Researcher: The target is small ribosomal subunit protein eS24 from a Candidatus Woesearchaeota archaeon: MELTITGQKENALLQRKDVTATLSFDKATPSNAEVAKALAAKLSTSEDTIVVKRIEGGFGTTSAKVHALVYASAEQKLRIEPKKKAKKVEGAPAPAAK

The starting nanobody, numbered sequentially along its chain, is: QVQLQESGGGLVQPGGSLRLSCAASGDISSNYIMGWYRQAPGHQRELVAVKLRNGDSEYTESVKGRFTISRDNARKMVYLQMNSLKPEDTAVYYCNAEDASYYDGYYDYYDYWGQGTQVTVSS

Here is the predicted structure of the unmutated complex.
């Protein structure tokens, strides 16, 4: 997987960057987690500071456009982003479809 | 589909006040951040006030103490009270809603923008 940063826009009040990148791959489209890891390496930061908003790929293509947020710290990310919902296992129905 | 519509802009003298309103319609969830951005000619759009999910308000330094963001969840309204206006506050003001949830290891993101309302501070 190859990732190239194509744009960054600073949001000083939220202490984050809106990042765009292009992604090249030779198999299936990488997961959000794989892209976050690649972004963290590219930007010399932790995966904990990154949100992958979406990966836009064409059907049958080997390239995609990535939209992500990169926070100044994991602490700031936790302050701004919605909290992870705990999923109760065992006997609980799956959450309603979106 | 969510739509945002701003109102309340206009021409005002330095030291004056305006109250901007933003109405949200459509299927916006209750878990969103509302913000007011502004863009002056020749400048990039900047976030000036935000109402966070926990109810905290944040302001850029240039407007702190003069602008107040408030939110009426029952009416799906967000307001920006602008006092002690200065010529440098002249800009198009945009309402933004960031509706996001985090579920099963991924984020589900929706960004909504209004069309903007002009604020002009001049003698």
């Amino acid at each position: 997987m190859e990732l190239t940063i194509t744009g960054q826009k600073e949001n000083a009040l939220l202490q984050r960057k809106d990042v765009t990148a292009t992604l090249s791959f030779d198999k299936a489209t990488p997961s959000n987690a794989e892209v976050a890891k690649a972004l963290a390496a590219k930007l010399s930061t932790s995966e904990d500071t990154i949100v992958v908003k979406r990966i836009e790929g064409g059907f049958g293509t080997t390239s995609a456009k990535v939209h992500a947020l990169v926070y100044a710290s994991a602490e700031q990310k936790l302050r701004i982003e919605p909290k992870k919902k705990a999923k109760k296992v065992e006997g609980a129905p799956a959450p309603a479809a979106k | 589909q969510v739509q945002l519509q701003e109102s309340g802009g206009g021409l005002v003298q330095p030291g004056g006040s305006l109250r901007l309103s933003c109405a949200a319609s459509g299927d916006i969830s209750s878990n969103y951040i509302m913000g007011w951005y502004r863009q002056a000619p020749g400048h990039q759009r900047e976030l000036v006030a935000v109402k966070l999910r926990n109810g905290d308000s944040e302001y850029t330094e240039s407007v702190k103490g003069r602008f107040t963001i408030s939110r009426d969840n029952a009416r799906k309204m967000v307001y920006l009270q602008m006092n002690s206006l200065k010529p440098e506050d002249t800009a198009v003001y945009y309402c933004n809603a960031e509706d996001a949830s985090y579920y099963d290891g991924y984020y589900d993101y929706y960004d909504y923008w209004g069309q903007g309302t002009q604020v002009t501070v001049s003698s």

Modeller: All structures here are computer models of the complex, and the binding outcomes drawn from them are predictions, not measurements.

Researcher: What does Y59L+Y106T do to the nanobody?

Modeller: It makes a poorer predicted binder than the starting design, which remains the baseline. Position 59 in CDR2 grazes target L13 with either side chain. Y106 in CDR3 brushes target N32, while threonine finds no lasting partner. Such faint contacts explain little.

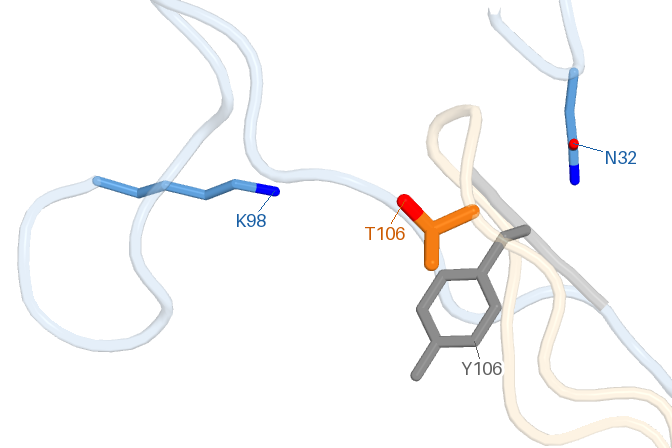
Y106T near target N32 and K98, with the old side chain gray, the new one orange and target residues blue. Here and below, any dashes link polar atoms that lie close in one sampled model; the description keeps to bonds found in a majority of the models.

Researcher: And S101N+Y107I, both in CDR3?

Modeller: That scores about level with the baseline and is not kept. Position 101 loses a light touch on target P82, and isoleucine gives up Y107's packing against target V51, E81 and P82. Binder Y102 may compensate, since it now packs on P82 and hydrogen-bonds to E81.

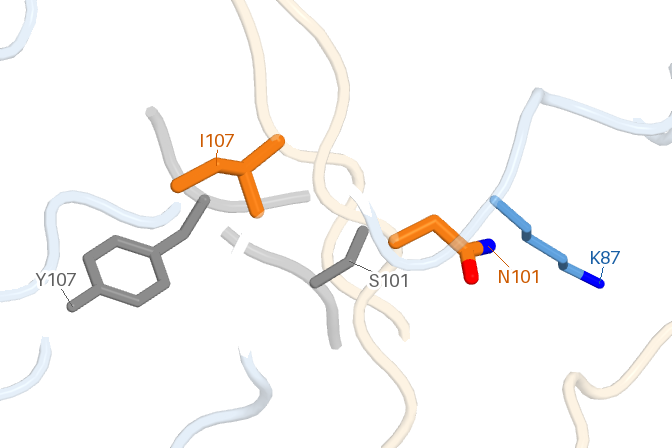
Y107I and S101N near target K87, with the old binder laid onto the new pose.

Researcher: How about D108E in the same loop?

Modeller: It is a better predicted binder and becomes the baseline. Neither acid holds a steady target contact, so the effect looks indirect. Binder Y103 gains packing on target K88, while binder Y107 packs on target K53 and hydrogen-bonds to target E81. Binder Y109 lets go of target V51 and E81, and binder D111 loses its salt bridge to K53. The longer side chain may favor a different loop arrangement.

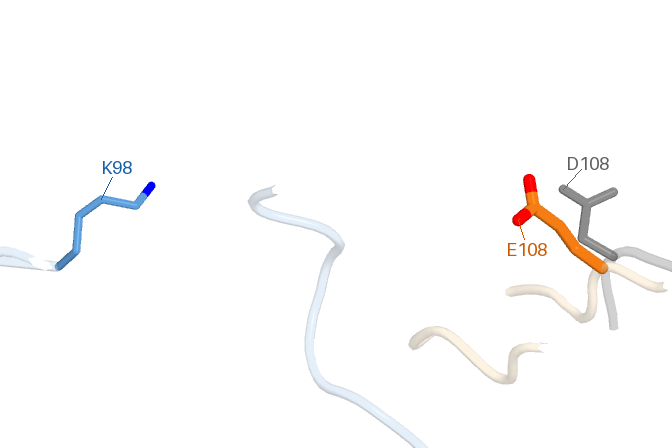
D108E with target K98.

Researcher: What happens with Y102F+Y103K?

Modeller: The design scores below the baseline. Phenylalanine still rests on target K84, but Y102's backbone hydrogen bond to target K85 disappears. Lysine loses Y103's packing on target K85 and K88, and the pose shifts. An aromatic ring can lie along lysine's hydrocarbon stem, whereas another positive charge probably suits this basic tail badly. The two effects cannot be separated here.

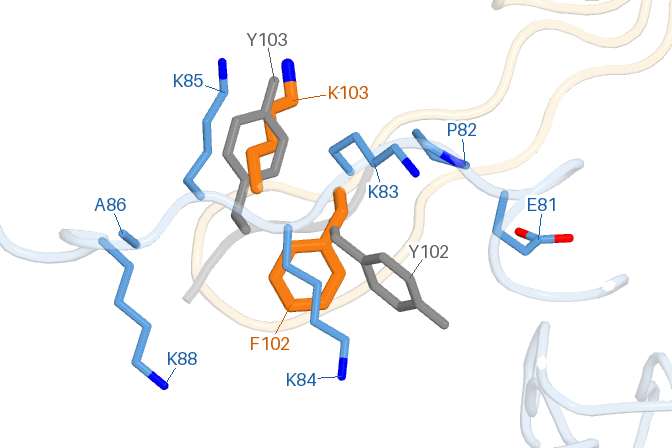
Y102F and Y103K beside target P82, K84, K85 and K88.

Researcher: What about reversing a charge in CDR2 with E58R?

Modeller: That gives a poorer predicted binder. E58 packs on target L13 and forms a salt bridge with target R79. Arginine keeps the packing and hydrogen-bonds to L13's backbone, but puts a positive charge beside R79, which plausibly costs more than it gains in this design.

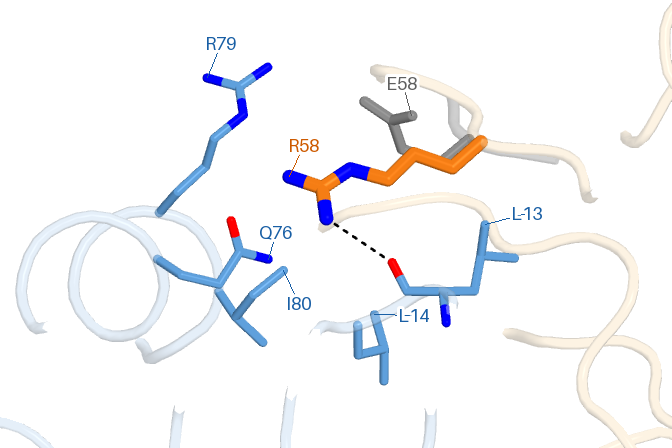
E58R among target L13, Q76, R79 and I80.

Researcher: How does E98P fare in CDR3?

Modeller: It scores far below the baseline. E98 forms a salt bridge with target R16, despite lying near the like-charged target E81. With proline, the complex cannot be modelled reliably. Removing the charge and constraining the loop's backbone could both contribute.

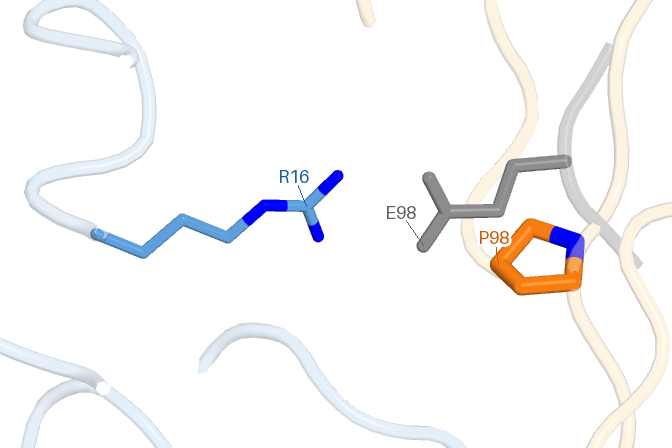
E98P with target R16.

Researcher: And S101T+Y103K?

Modeller: This is a poorer predicted binder. Threonine drops S101's faint contacts with target P82 and K85, and lysine again fails to replace Y103's packing on target K85 and K88. The pose moves, and binder Y102 and Y107 lose their hydrogen bonds to target K85 and E81, respectively. Y103K is a recurring suspect, though it has not appeared alone.

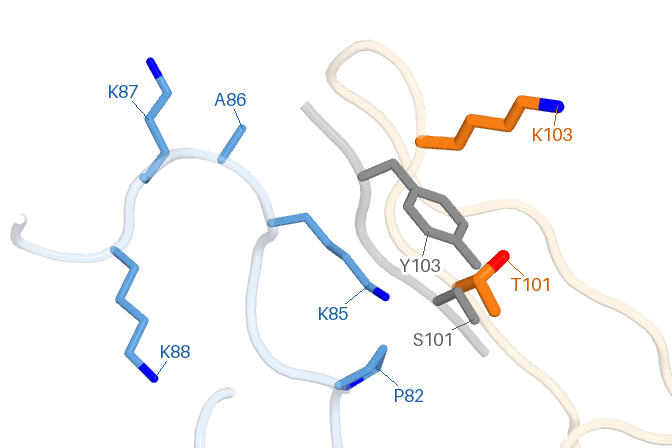
Y103K and S101T near target P82, K85, K87 and K88.

Researcher: What does Y103H do by itself?

Modeller: It scores below the baseline. Histidine makes no lasting contact where tyrosine lay against target K85 and K88, and binder Y102's backbone bond to K85 goes too. This isolates position 103 and suggests that a smaller, more polar ring cannot cover those lysines as tyrosine does.

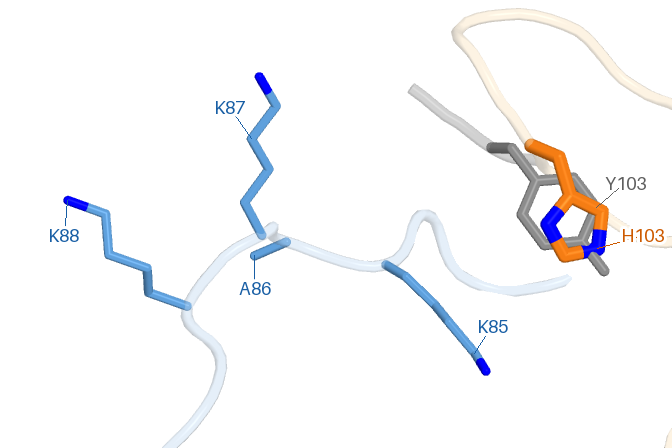
Y103H beside target K85, K87 and K88.

Researcher: What about R53S+E58M in CDR2?

Modeller: The result is a far poorer predicted binder. Binder R53 hydrogen-bonds to the backbone of target I80 and packs on target P82, whereas serine only skims target E81 and K83. Methionine keeps E58's packing on target L13 but cannot form its salt bridge with target R79. The pose shifts, and new packing by binder I33 apparently fails to compensate. Neither replacement can be blamed alone.

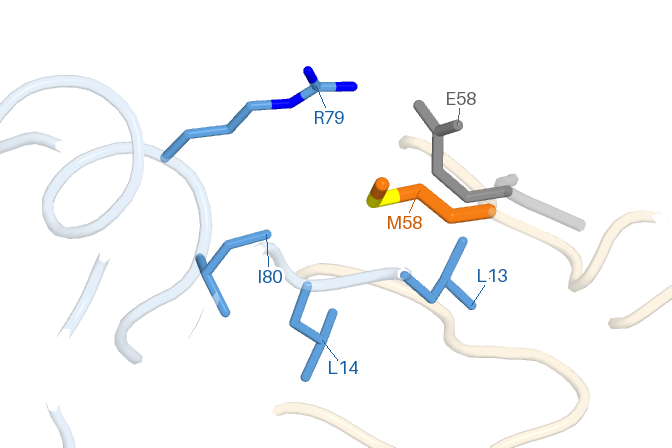
E58M near target L13, L14, R79 and I80.

Researcher: How does Y109H compare?

Modeller: Its predicted binding is essentially unchanged, so the baseline stays. Both rings at this CDR3 position pack on K53 in a target strand, which suggests the smaller one suffices. Binder Y102 gains packing on target P82 but loses its bond to target K85, and binder Y103 leaves target K88.

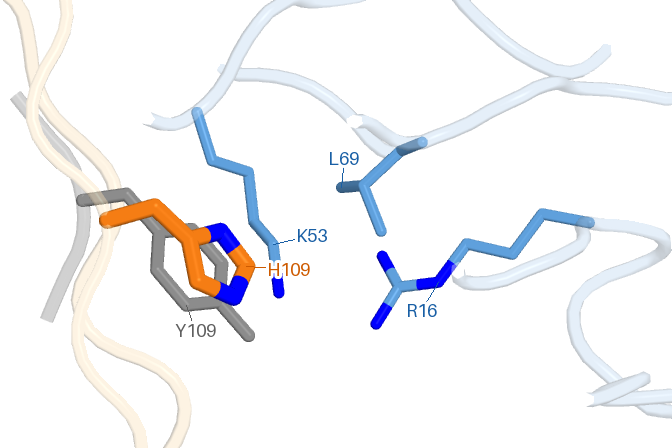
Y109H with target R16, K53 and L69.

Researcher: And A100D+Y102W in CDR3?

Modeller: That design scores far below the baseline. Beforehand, A100 packs on target P82, while Y102 packs on target K84 and bonds to the backbone of target K85. Afterward there is no trustworthy pose to inspect. A charge against proline or a bulkier ring could disturb the fit, but both are conjecture.

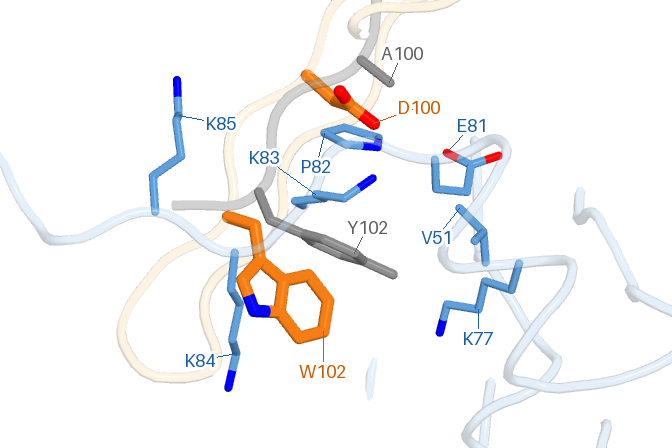
Y102W and A100D near target E81, P82, K84 and K85.

Researcher: What comes of I33M+Y109H?

Modeller: It is a better predicted binder, and both replacements enter the baseline. I33 in CDR1 only grazes target I80, whereas methionine packs on both I80 and target L14. Its longer, flexible side chain seems suited to spanning these hydrophobic helix residues. H109 still rests on target K53. Since Y109H alone made little difference, I33M probably supplies the gain.

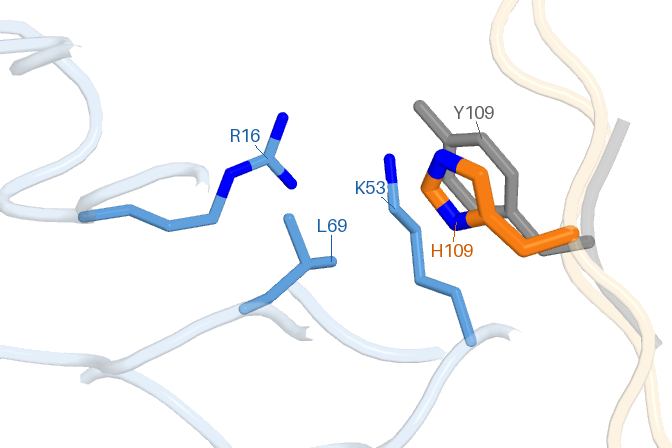
Y109H beside target R16, K53 and L69.

Researcher: What does S101D do?

Modeller: It scores below the baseline. Serine just brushes target P82, while aspartate forms a salt bridge with target K85, and binder Y102 and Y103 also engage that lysine. However, the pose shifts and binder M33 comes away from target L14. The added attraction to the tail may come at the expense of hydrophobic packing.

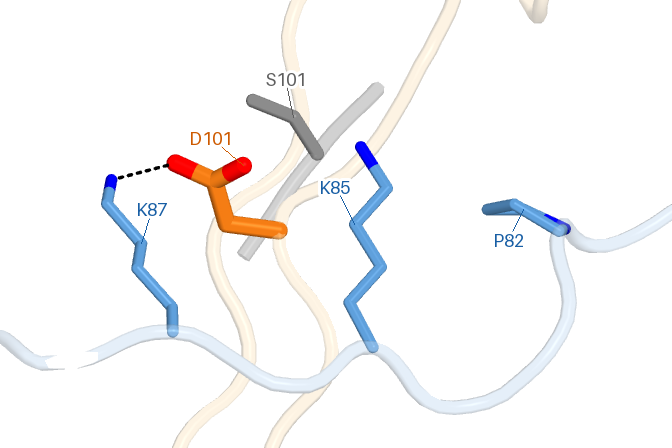
S101D with target P82, K85 and K87.

Researcher: And D99Y, also in CDR3?

Modeller: That is a better predicted binder and is carried forward as the baseline. Neither side chain has a steady target partner, so direct contact does not explain it. The pose adjusts: binder framework residue Y37 hydrogen-bonds to target N11, and binder Y103 regains target K88, while binder Y102 leaves target K83. Tyrosine may influence how the loop sits.

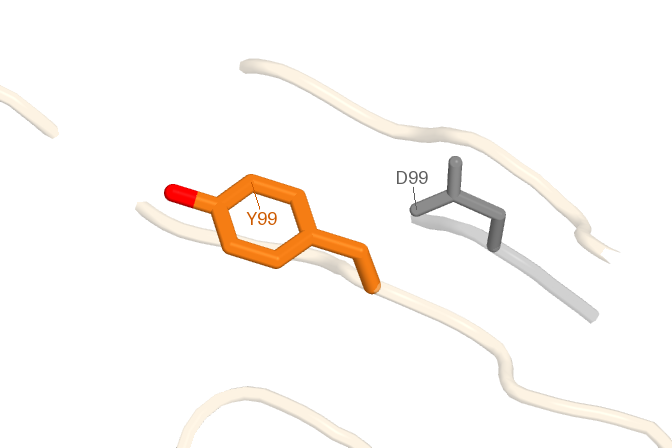
D99Y, with no target residue close enough to be drawn.

Researcher: How does E58R fare on this baseline?

Modeller: It scores about the same and is not adopted. Arginine again gives up the salt bridge to target R79 while packing on target L13 and bonding to its backbone, and binder L52 loses its packing on R79. This time arginine also hydrogen-bonds to target Q76, which may offset the repulsion. The cost of this replacement seems to depend on the surrounding design.

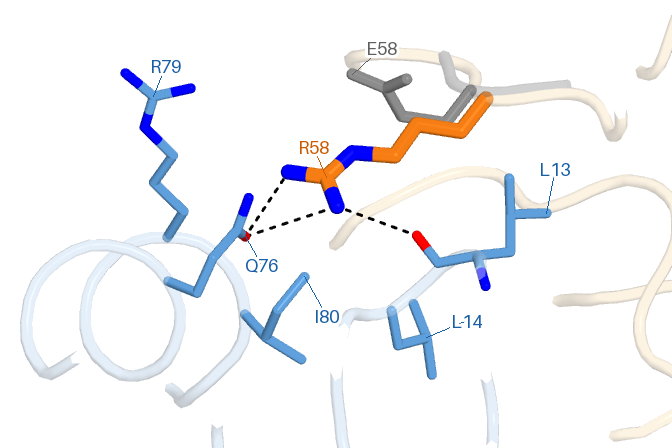
E58R near target L13, Q76 and R79.

Researcher: And E58R+D104S?

Modeller: Predicted binding is again comparable, and the baseline stands. R58 bonds to target L13 and Q76 as before, still close to target R79's like charge. In CDR3, serine loses D104's slight touch on target K85. Given the result for E58R alone, that touch appears dispensable.

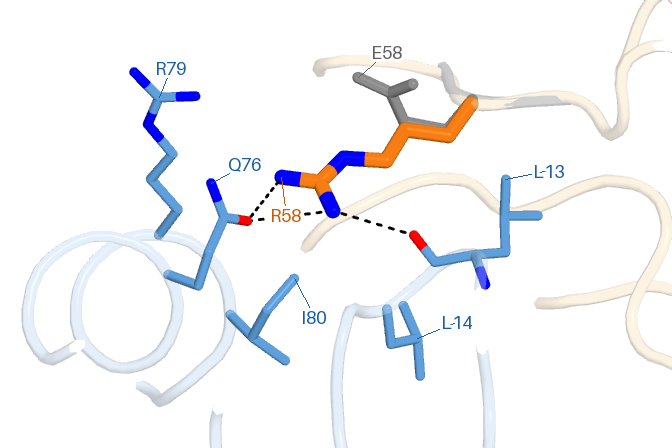
E58R among target L13, L14, Q76 and R79.

Researcher: Which design is best overall?

Modeller: The one carrying I33M+D99Y+D108E+Y109H is a far better predicted binder than the start, with a confidently modelled interface. Its sequence is: QVQLQESGGGLVQPGGSLRLSCAASGDISSNYMMGWYRQAPGHQRELVAVKLRNGDSEYTESVKGRFTISRDNARKMVYLQMNSLKPEDTAVYYCNAEYASYYDGYYEHYDYWGQGTQVTVSS

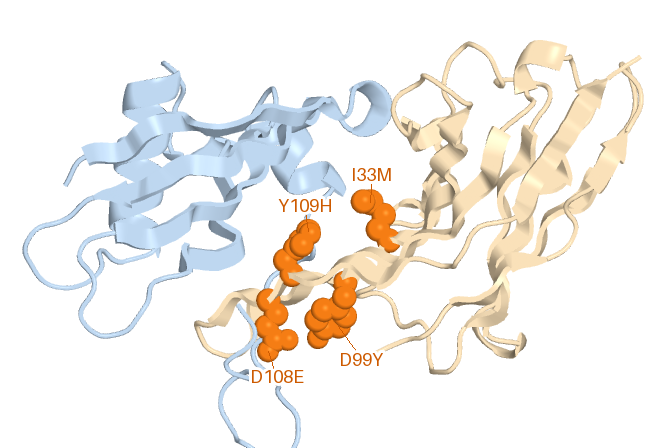
The whole final complex, with the target pale blue, the binder pale orange and side chains that differ from the start as orange spheres.

Researcher: What does this target want from a binder?

Modeller: The predictions favor hydrophobic cover for target L13, L14 and I80, supplied by binder M33, L47 and L52. Around that patch, binder D56 and E58 pair with target R79, and binder E98 with target R16. Binder R53 reaches the backbone of target I80 and joins the small binder A100 against target P82, while binder Y37 bonds to target N11.

In CDR3, they favor tyrosines at 102 and 103 along the target's lysine-rich tail. Binder Y107 meets target V51 and E81, though its loss can be compensated, and either tyrosine or histidine at binder 109 serves against target K53. Tyrosine at 99 and glutamate at 108 seem to help indirectly.

They disfavor proline at binder 98, histidine or probably lysine at 103, and the pairs R53S+E58M and A100D+Y102W. Arginine at 58 is neutral at best. An extra salt bridge, as from aspartate at 101, is no assurance of better predicted binding when hydrophobic packing is lost with it.